# Nanobody changes against a DnaD domain-containing protein

The target is a DnaD domain-containing protein from Bacillales.

Target sequence: MKENNKNRTVQGETPEERFKELHGTTIEEWHEQQFKAKTGMSSEEWYINKVKSSTPIDFIEEHYGIITEDDRKLIKDLQTMGLNDEVIYVLLDYENIFSSIGRVHLLVKEMGEHWLKENINTIEKAIAYVKEQQRKERASNASILKLDTLK

Starting nanobody: QVQLQESGGGLVQPGSSLRLSCAASGFLFALTHMHWVRQAPGKGPEWVSIILGVSGLSNYATSVKGRFSISRDNPSKTLYLQMNSLRPEDSAVYYCARGNEDAVDSVGSLDAVDYRGQGTQVTVSS

Predicted complex (target, then binder):
Amino acid sequence: MKENNKNRTVQGETPEERFKELHGTTIEEWHEQQFKAKTGMSSEEWYINKVKSSTPIDFIEEHYGIITEDDRKLIKDLQTMGLNDEVIYVLLDYENIFSSIGRVHLLVKEMGEHWLKENINTIEKAIAYVKEQQRKERASNASILKLDTLK
Amino acid sequence: QVQLQESGGGLVQPGSSLRLSCAASGFLFALTHMHWVRQAPGKGPEWVSIILGVSGLSNYATSVKGRFSISRDNPSKTLYLQMNSLRPEDSAVYYCARGNEDAVDSVGSLDAVDYRGQGTQVTVSS
């Protein structure tokens, strides 16, 4: 049973439910529509354009502030495997090249090899792969979360 | 492998401010709506706030609106919650949470999230 945390109007509906009734969209859908109207593109199209106008080095500098020689070697190794720069950008954005145990470049290279094996050779395929992994994680985590909430 | 790591919690007096941070990895952060959720001892989880991916537009639970501010820095994959004018009823474990894109119609509920971190404790006590 959903014991909701939502704020209710006098009529017993949330502001989000009222918004959808009035406008035919959720608040998030309406905001995405406004973003598209303002920019001429969806959020995903914006991301693809960002990737196409950037390099893997740009990603590392933006995310980590500096780039090391080990990072440059990682990028070169991924290029040598056969990944193009746009796919490498998405791979680096998907994987974390740092963790509490240090640099995890080996894990990134292993994922790069997997993407080559699966013919993930475009930005669109990379985004689709990541979204599918998120769906699988959701199904697994939903089971765990249900057990936890029964406590 | 998704990771969400919250930080910045602590013990503070009523009226104080705190800023929570959440480091994210293992998903395309810029394309993903992010949330804060909290759970007080002996109570069910409560949704606090959302911030949309690229647009950065946000919304809040009524109980915190005007006092809390959610923000994000997409290049660093970091989510923030600025909490001002803290009250004893804000005491809870605060979780950074990833949005569930299949549950777009469920904003403002716990069905809108599909992964959360281990949380950071906020205690507001005189």

All structures here are computed models, and the effects on binding are predicted from them, not measured.

## Round 1: L52->V and D102->Y

Together, L52->V in CDR2 and D102->Y in CDR3 score below the parent, here the starting nanobody. The parent's L52 rests on target E28 and H31, and its D102 forms salt bridges with target R135 and R138. The variant cannot be placed reliably, but lost reach, lost charge or both may be responsible.

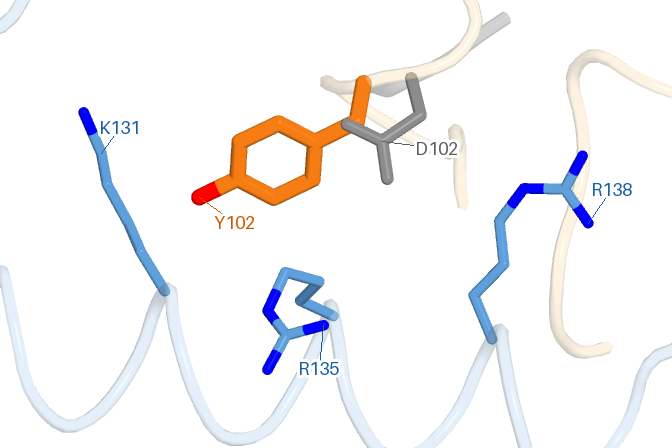
D102->Y beside target K131, R135 and R138, with the old side chain gray, the new one orange and target residues blue. Only one of the repeated predictions is pictured each time, with dashes for its possible hydrogen bonds; only those that persist from model to model count as bonds in the text.

## Round 2: R98->T

R98->T in CDR3 is predicted to diminish binding. Arginine lies against target Q134 and pairs with target E137. Short, neutral threonine cannot make that salt bridge, a plausible cause, although its own placement is uncertain.

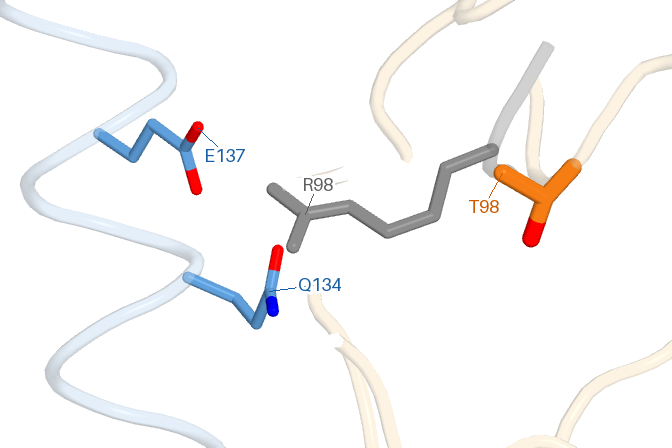
R98->T with target Q134 and E137.

## Round 3: L31->E and N59->F

With L31->E in CDR1 and N59->F in CDR2, the design scores far below the parent. Binder L31 packs against target Y47, whereas binder N59 only grazes target I27. A charge at a hydrophobic contact may be costly, but no dependable pose emerges and neither change is isolated.

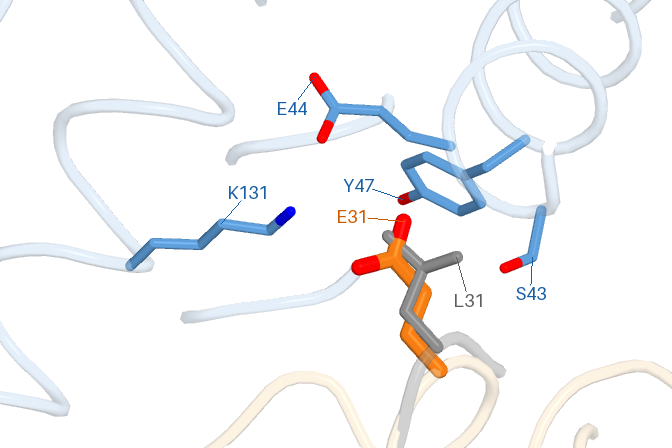
L31->E with target S43, E44, Y47 and K131.

## Round 4: E101->P

E101->P in CDR3 scores level with the parent and is not kept. Glutamate only brushes target K131, R135 and R138, while proline settles against target Q134. The new packing may offset the loss of weak electrostatic attraction.

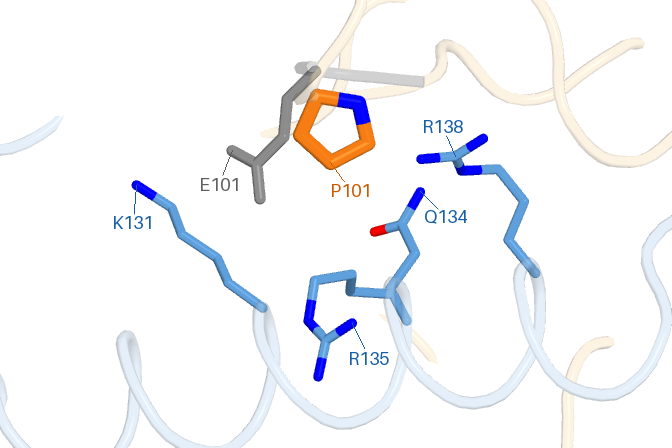
E101->P with target K131, Q134, R135 and R138.

## Round 5: N100->Q and G108->E

Predicted binding diminishes with N100->Q and G108->E, both in CDR3. Binder N100 packs against and hydrogen-bonds to target R138, and binder G108 scarcely reaches target K6. A longer amide might misalign that bond, but the variant's geometry is unresolved and either change could matter.

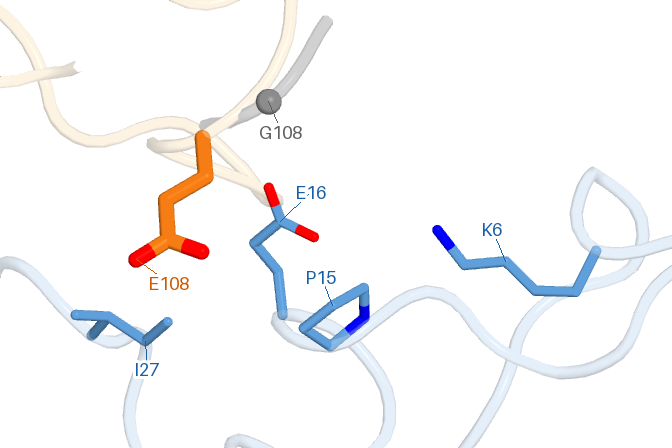
G108->E with target K6, P15, E16 and I27.

## Round 6: L31->I

L31->I in CDR1 scores above the parent and is carried forward. Like leucine, isoleucine packs against target Y47, but it branches nearer the backbone. The pose shifts, and framework V2 meets target E137. Binder G26 and P75 lose backbone hydrogen bonds to target Y94 and H63, respectively, and binder L28 leaves target I127. The new shape may fit better, though these contacts alone do not explain the gain.

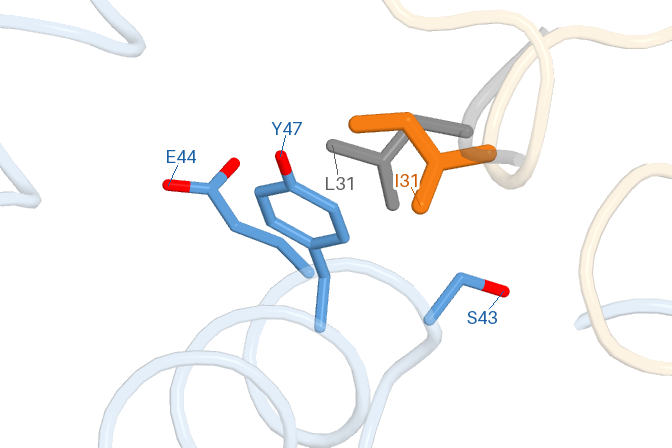
L31->I with target S43, E44 and Y47.

## Round 7: L28->H and I31->L

The CDR1 pair L28->H and I31->L is predicted to diminish binding sharply. The parent's L28 nestles among target Y47, V90, D93, Y94 and V130, and its I31 meets target Y47. No reliable pose is found for the variant. Undoing the previous gain probably explains part of the drop, and polar histidine in a largely hydrophobic pocket the rest.

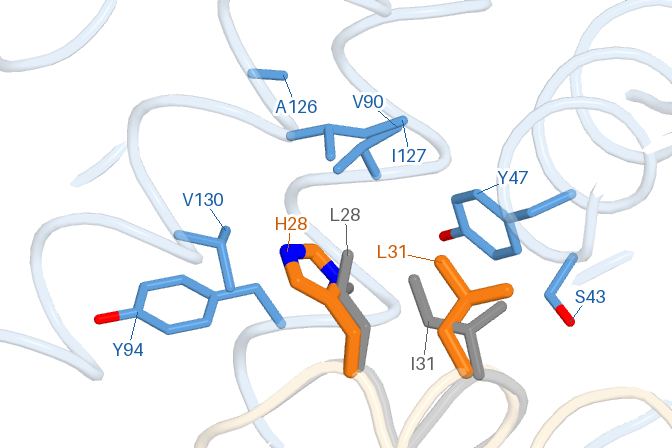
L28->H and I31->L, overlaid on the parent's pose, with target S43, Y47, V90, Y94, I127 and V130.

## Round 8: L52->Y

L52->Y in CDR2 leaves predicted binding essentially unchanged, so the parent stays. The pose moves, yet both side chains lean on target H31, suggesting room for a ring but little benefit from it.

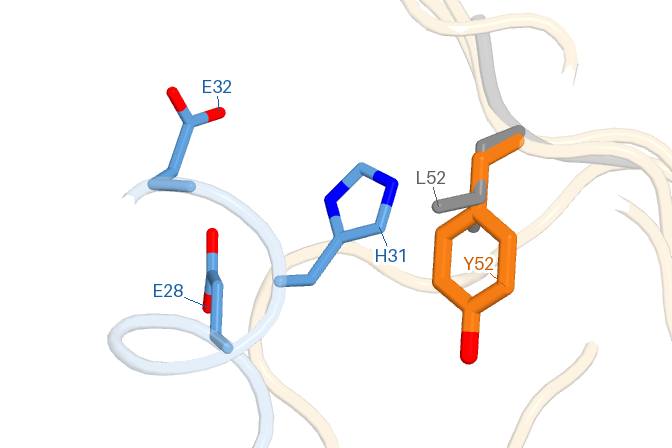
L52->Y with target E28, H31 and E32.

## Round 9: D114->W

D114->W in CDR3 scores far below the parent. Aspartate lies against target R138 and forms a salt bridge with it. Tryptophan removes the charge and adds considerable bulk. Either could hurt, and without a trustworthy pose they cannot be told apart.

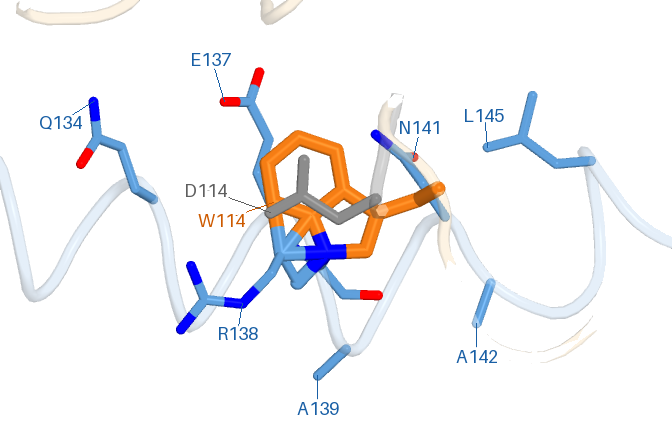
D114->W with target Q134, E137, R138, N141 and L145.

## Round 10: R98->H

The CDR3 change R98->H scores below the parent. Histidine's contacts are uncertain, but it is shorter than arginine and mostly neutral. Like threonine, it probably cannot replace the packing against target Q134 and the salt bridge to target E137.

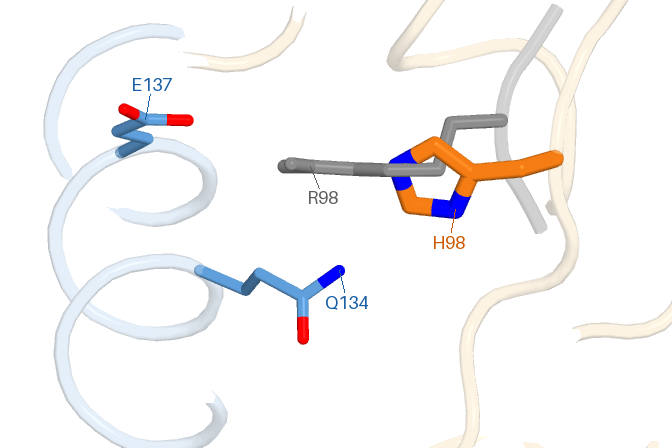
R98->H with target Q134 and E137.

## Round 11: F27->L

F27->L in CDR1 is predicted to boost binding and joins L31->I in the parent. Both side chains only skim target D93 and Y94, with leucine also grazing target Q134. Elsewhere, binder G26 regains its backbone hydrogen bond with target Y94, binder S55 trades packing against target F35 for a hydrogen bond to target H31, and binder L57 reaches target I27. Binder P75 leaves target E62. The benefit seems indirect, perhaps arising from how CDR1 settles.

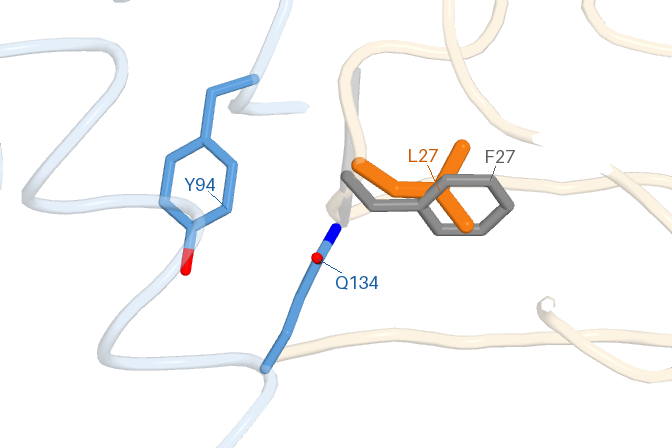
F27->L with target Y94 and Q134.

## Round 12: L52->Y

On the updated parent, L52->Y again scores about even and is not kept. Leucine contacts target I27, E28 and H31, of which tyrosine retains only H31. In the shifted pose, binder P75 regains target E62, binder S55 loses its hydrogen bond to target H31, and binder L57 leaves target I27 and W30. These exchanges apparently have little net cost.

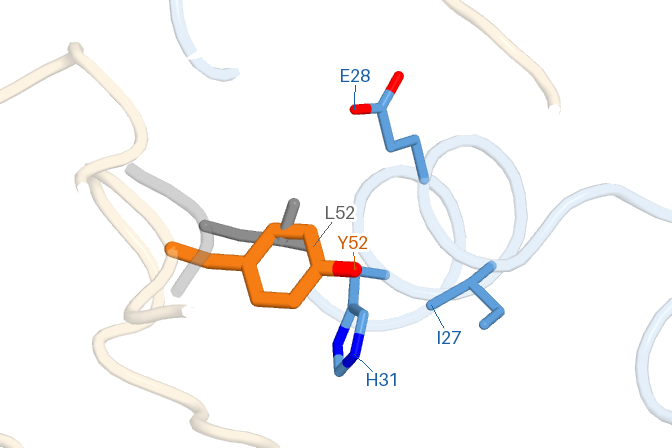
L52->Y with target I27, E28 and H31.

## Round 13: L52->Y and G108->E

Combining L52->Y with G108->E in CDR3 scores above the parent, and both are kept. Binder Y52 again holds only target H31, and the pose shifts with the same exchanges as in round 12, while binder L57 also gains target H31. Binder G108 has no steady contact, but E108 lightly touches target I27 and H31.

Since L52->Y alone is neutral on this parent, G108->E appears to make the difference, at least alongside tyrosine. Its faint contacts do not show why.

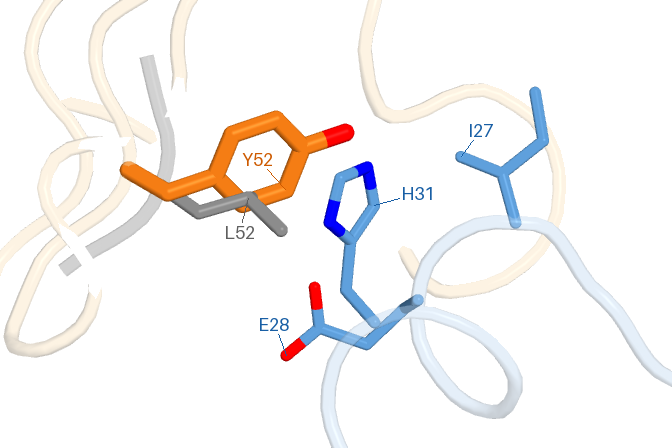
L52->Y beside target I27, E28 and H31.

## Round 14: Y52->Q and D105->Y

Y52->Q in CDR2 and D105->Y in CDR3 together diminish predicted binding. Glutamine still packs against target H31, while the light contacts of binder position 105 move from target E16 and T26 to K20 and T26. The pose shifts, and binder H33 loses a hydrogen bond to target E28. That loss may contribute, but cannot be assigned to either change.

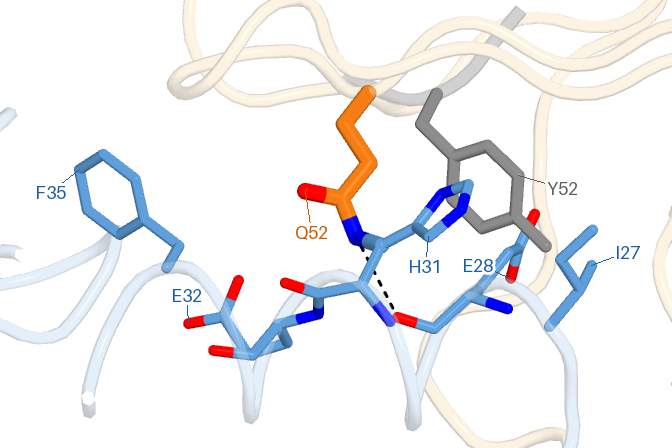
Y52->Q with target I27, E28, H31, E32 and F35.

## Round 15: V104->I and D114->N

The design carrying V104->I and D114->N, both in CDR3, scores below the parent. Binder V104 grazes target T26 and E28, whereas isoleucine reaches only T26, and binder H33 stops packing against target E28. Binder D114 and N114 both lie against target R138. This parent shows no salt bridge there, but losing the nearby charge could still matter, as could the disturbance around target E28.

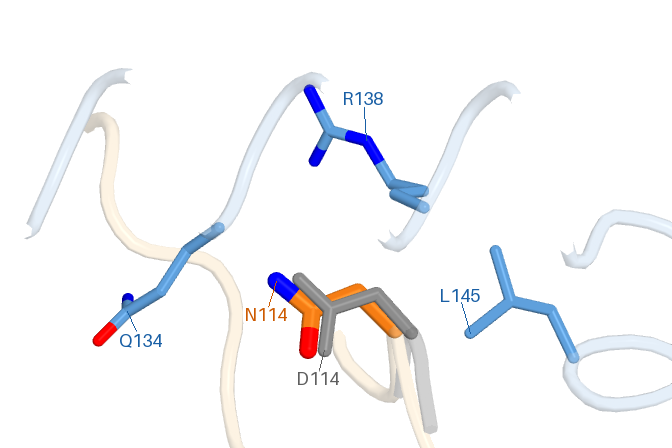
D114->N with target Q134, R138 and L145.

## Round 16: E101->D

Predicted binding holds steady with E101->D in CDR3, and the parent is retained. Both acids pack against target K131, but the shorter aspartate lacks the salt bridge that glutamate now makes with target R135. That bridge seems dispensable, at least while the charge remains.

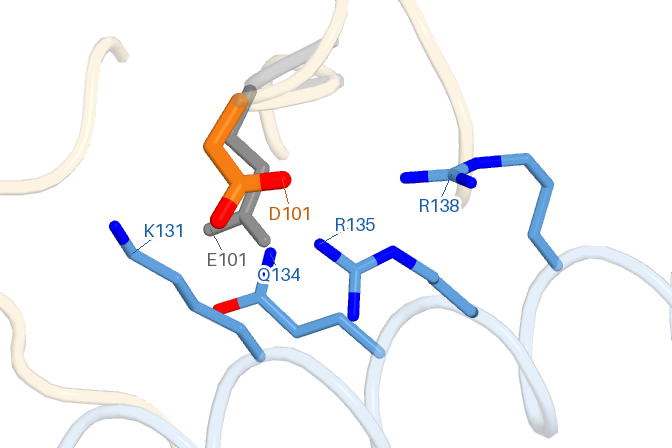
E101->D with target K131, Q134, R135 and R138.

## Final design: F27->L, L31->I, L52->Y and G108->E

The best design comes from round 13 and scores far above the starting nanobody. Its interface is predicted with moderate confidence.

Final sequence: QVQLQESGGGLVQPGSSLRLSCAASGLLFAITHMHWVRQAPGKGPEWVSIIYGVSGLSNYATSVKGRFSISRDNPSKTLYLQMNSLRPEDSAVYYCARGNEDAVDSVESLDAVDYRGQGTQVTVSS

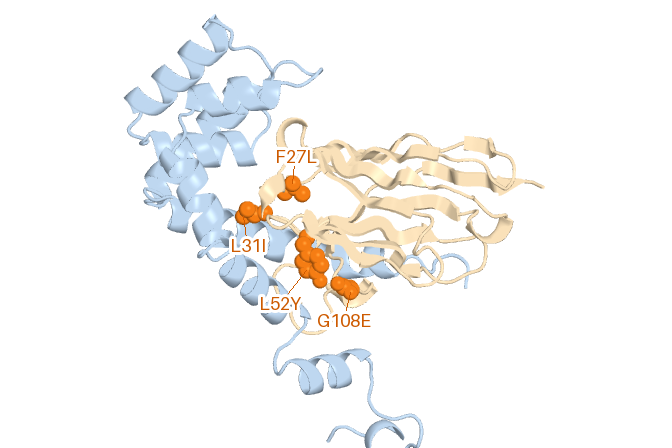
The whole final complex, with the target pale blue, the binder pale orange and side chains that differ from the start as orange spheres.

## What the predictions favor

In CDR1, the predictions favor aliphatic side chains: binder L28 against target V90, D93, Y94 and V130, binder I31 against target W46 and Y47, and leucine over phenylalanine at binder position 27. In CDR2, position 52 accepts leucine or tyrosine against target H31, while the untested binder V54 covers target F35, S43 and W46.

In CDR3, they favor complementary charges: binder R98 for target E137, and acidic binder D102 and D114 near target R135 and R138. Binder position 101 is more tolerant, and glutamate at binder position 108 is favored alongside Y52.

The predictions argue against shorter, neutral replacements for binder R98 and against tryptophan at binder position 114. Less firmly, because the evidence comes from paired changes, they also disfavor polar side chains at binder positions 28 and 31, lengthening binder N100, and removing the charge of binder D102 or D114.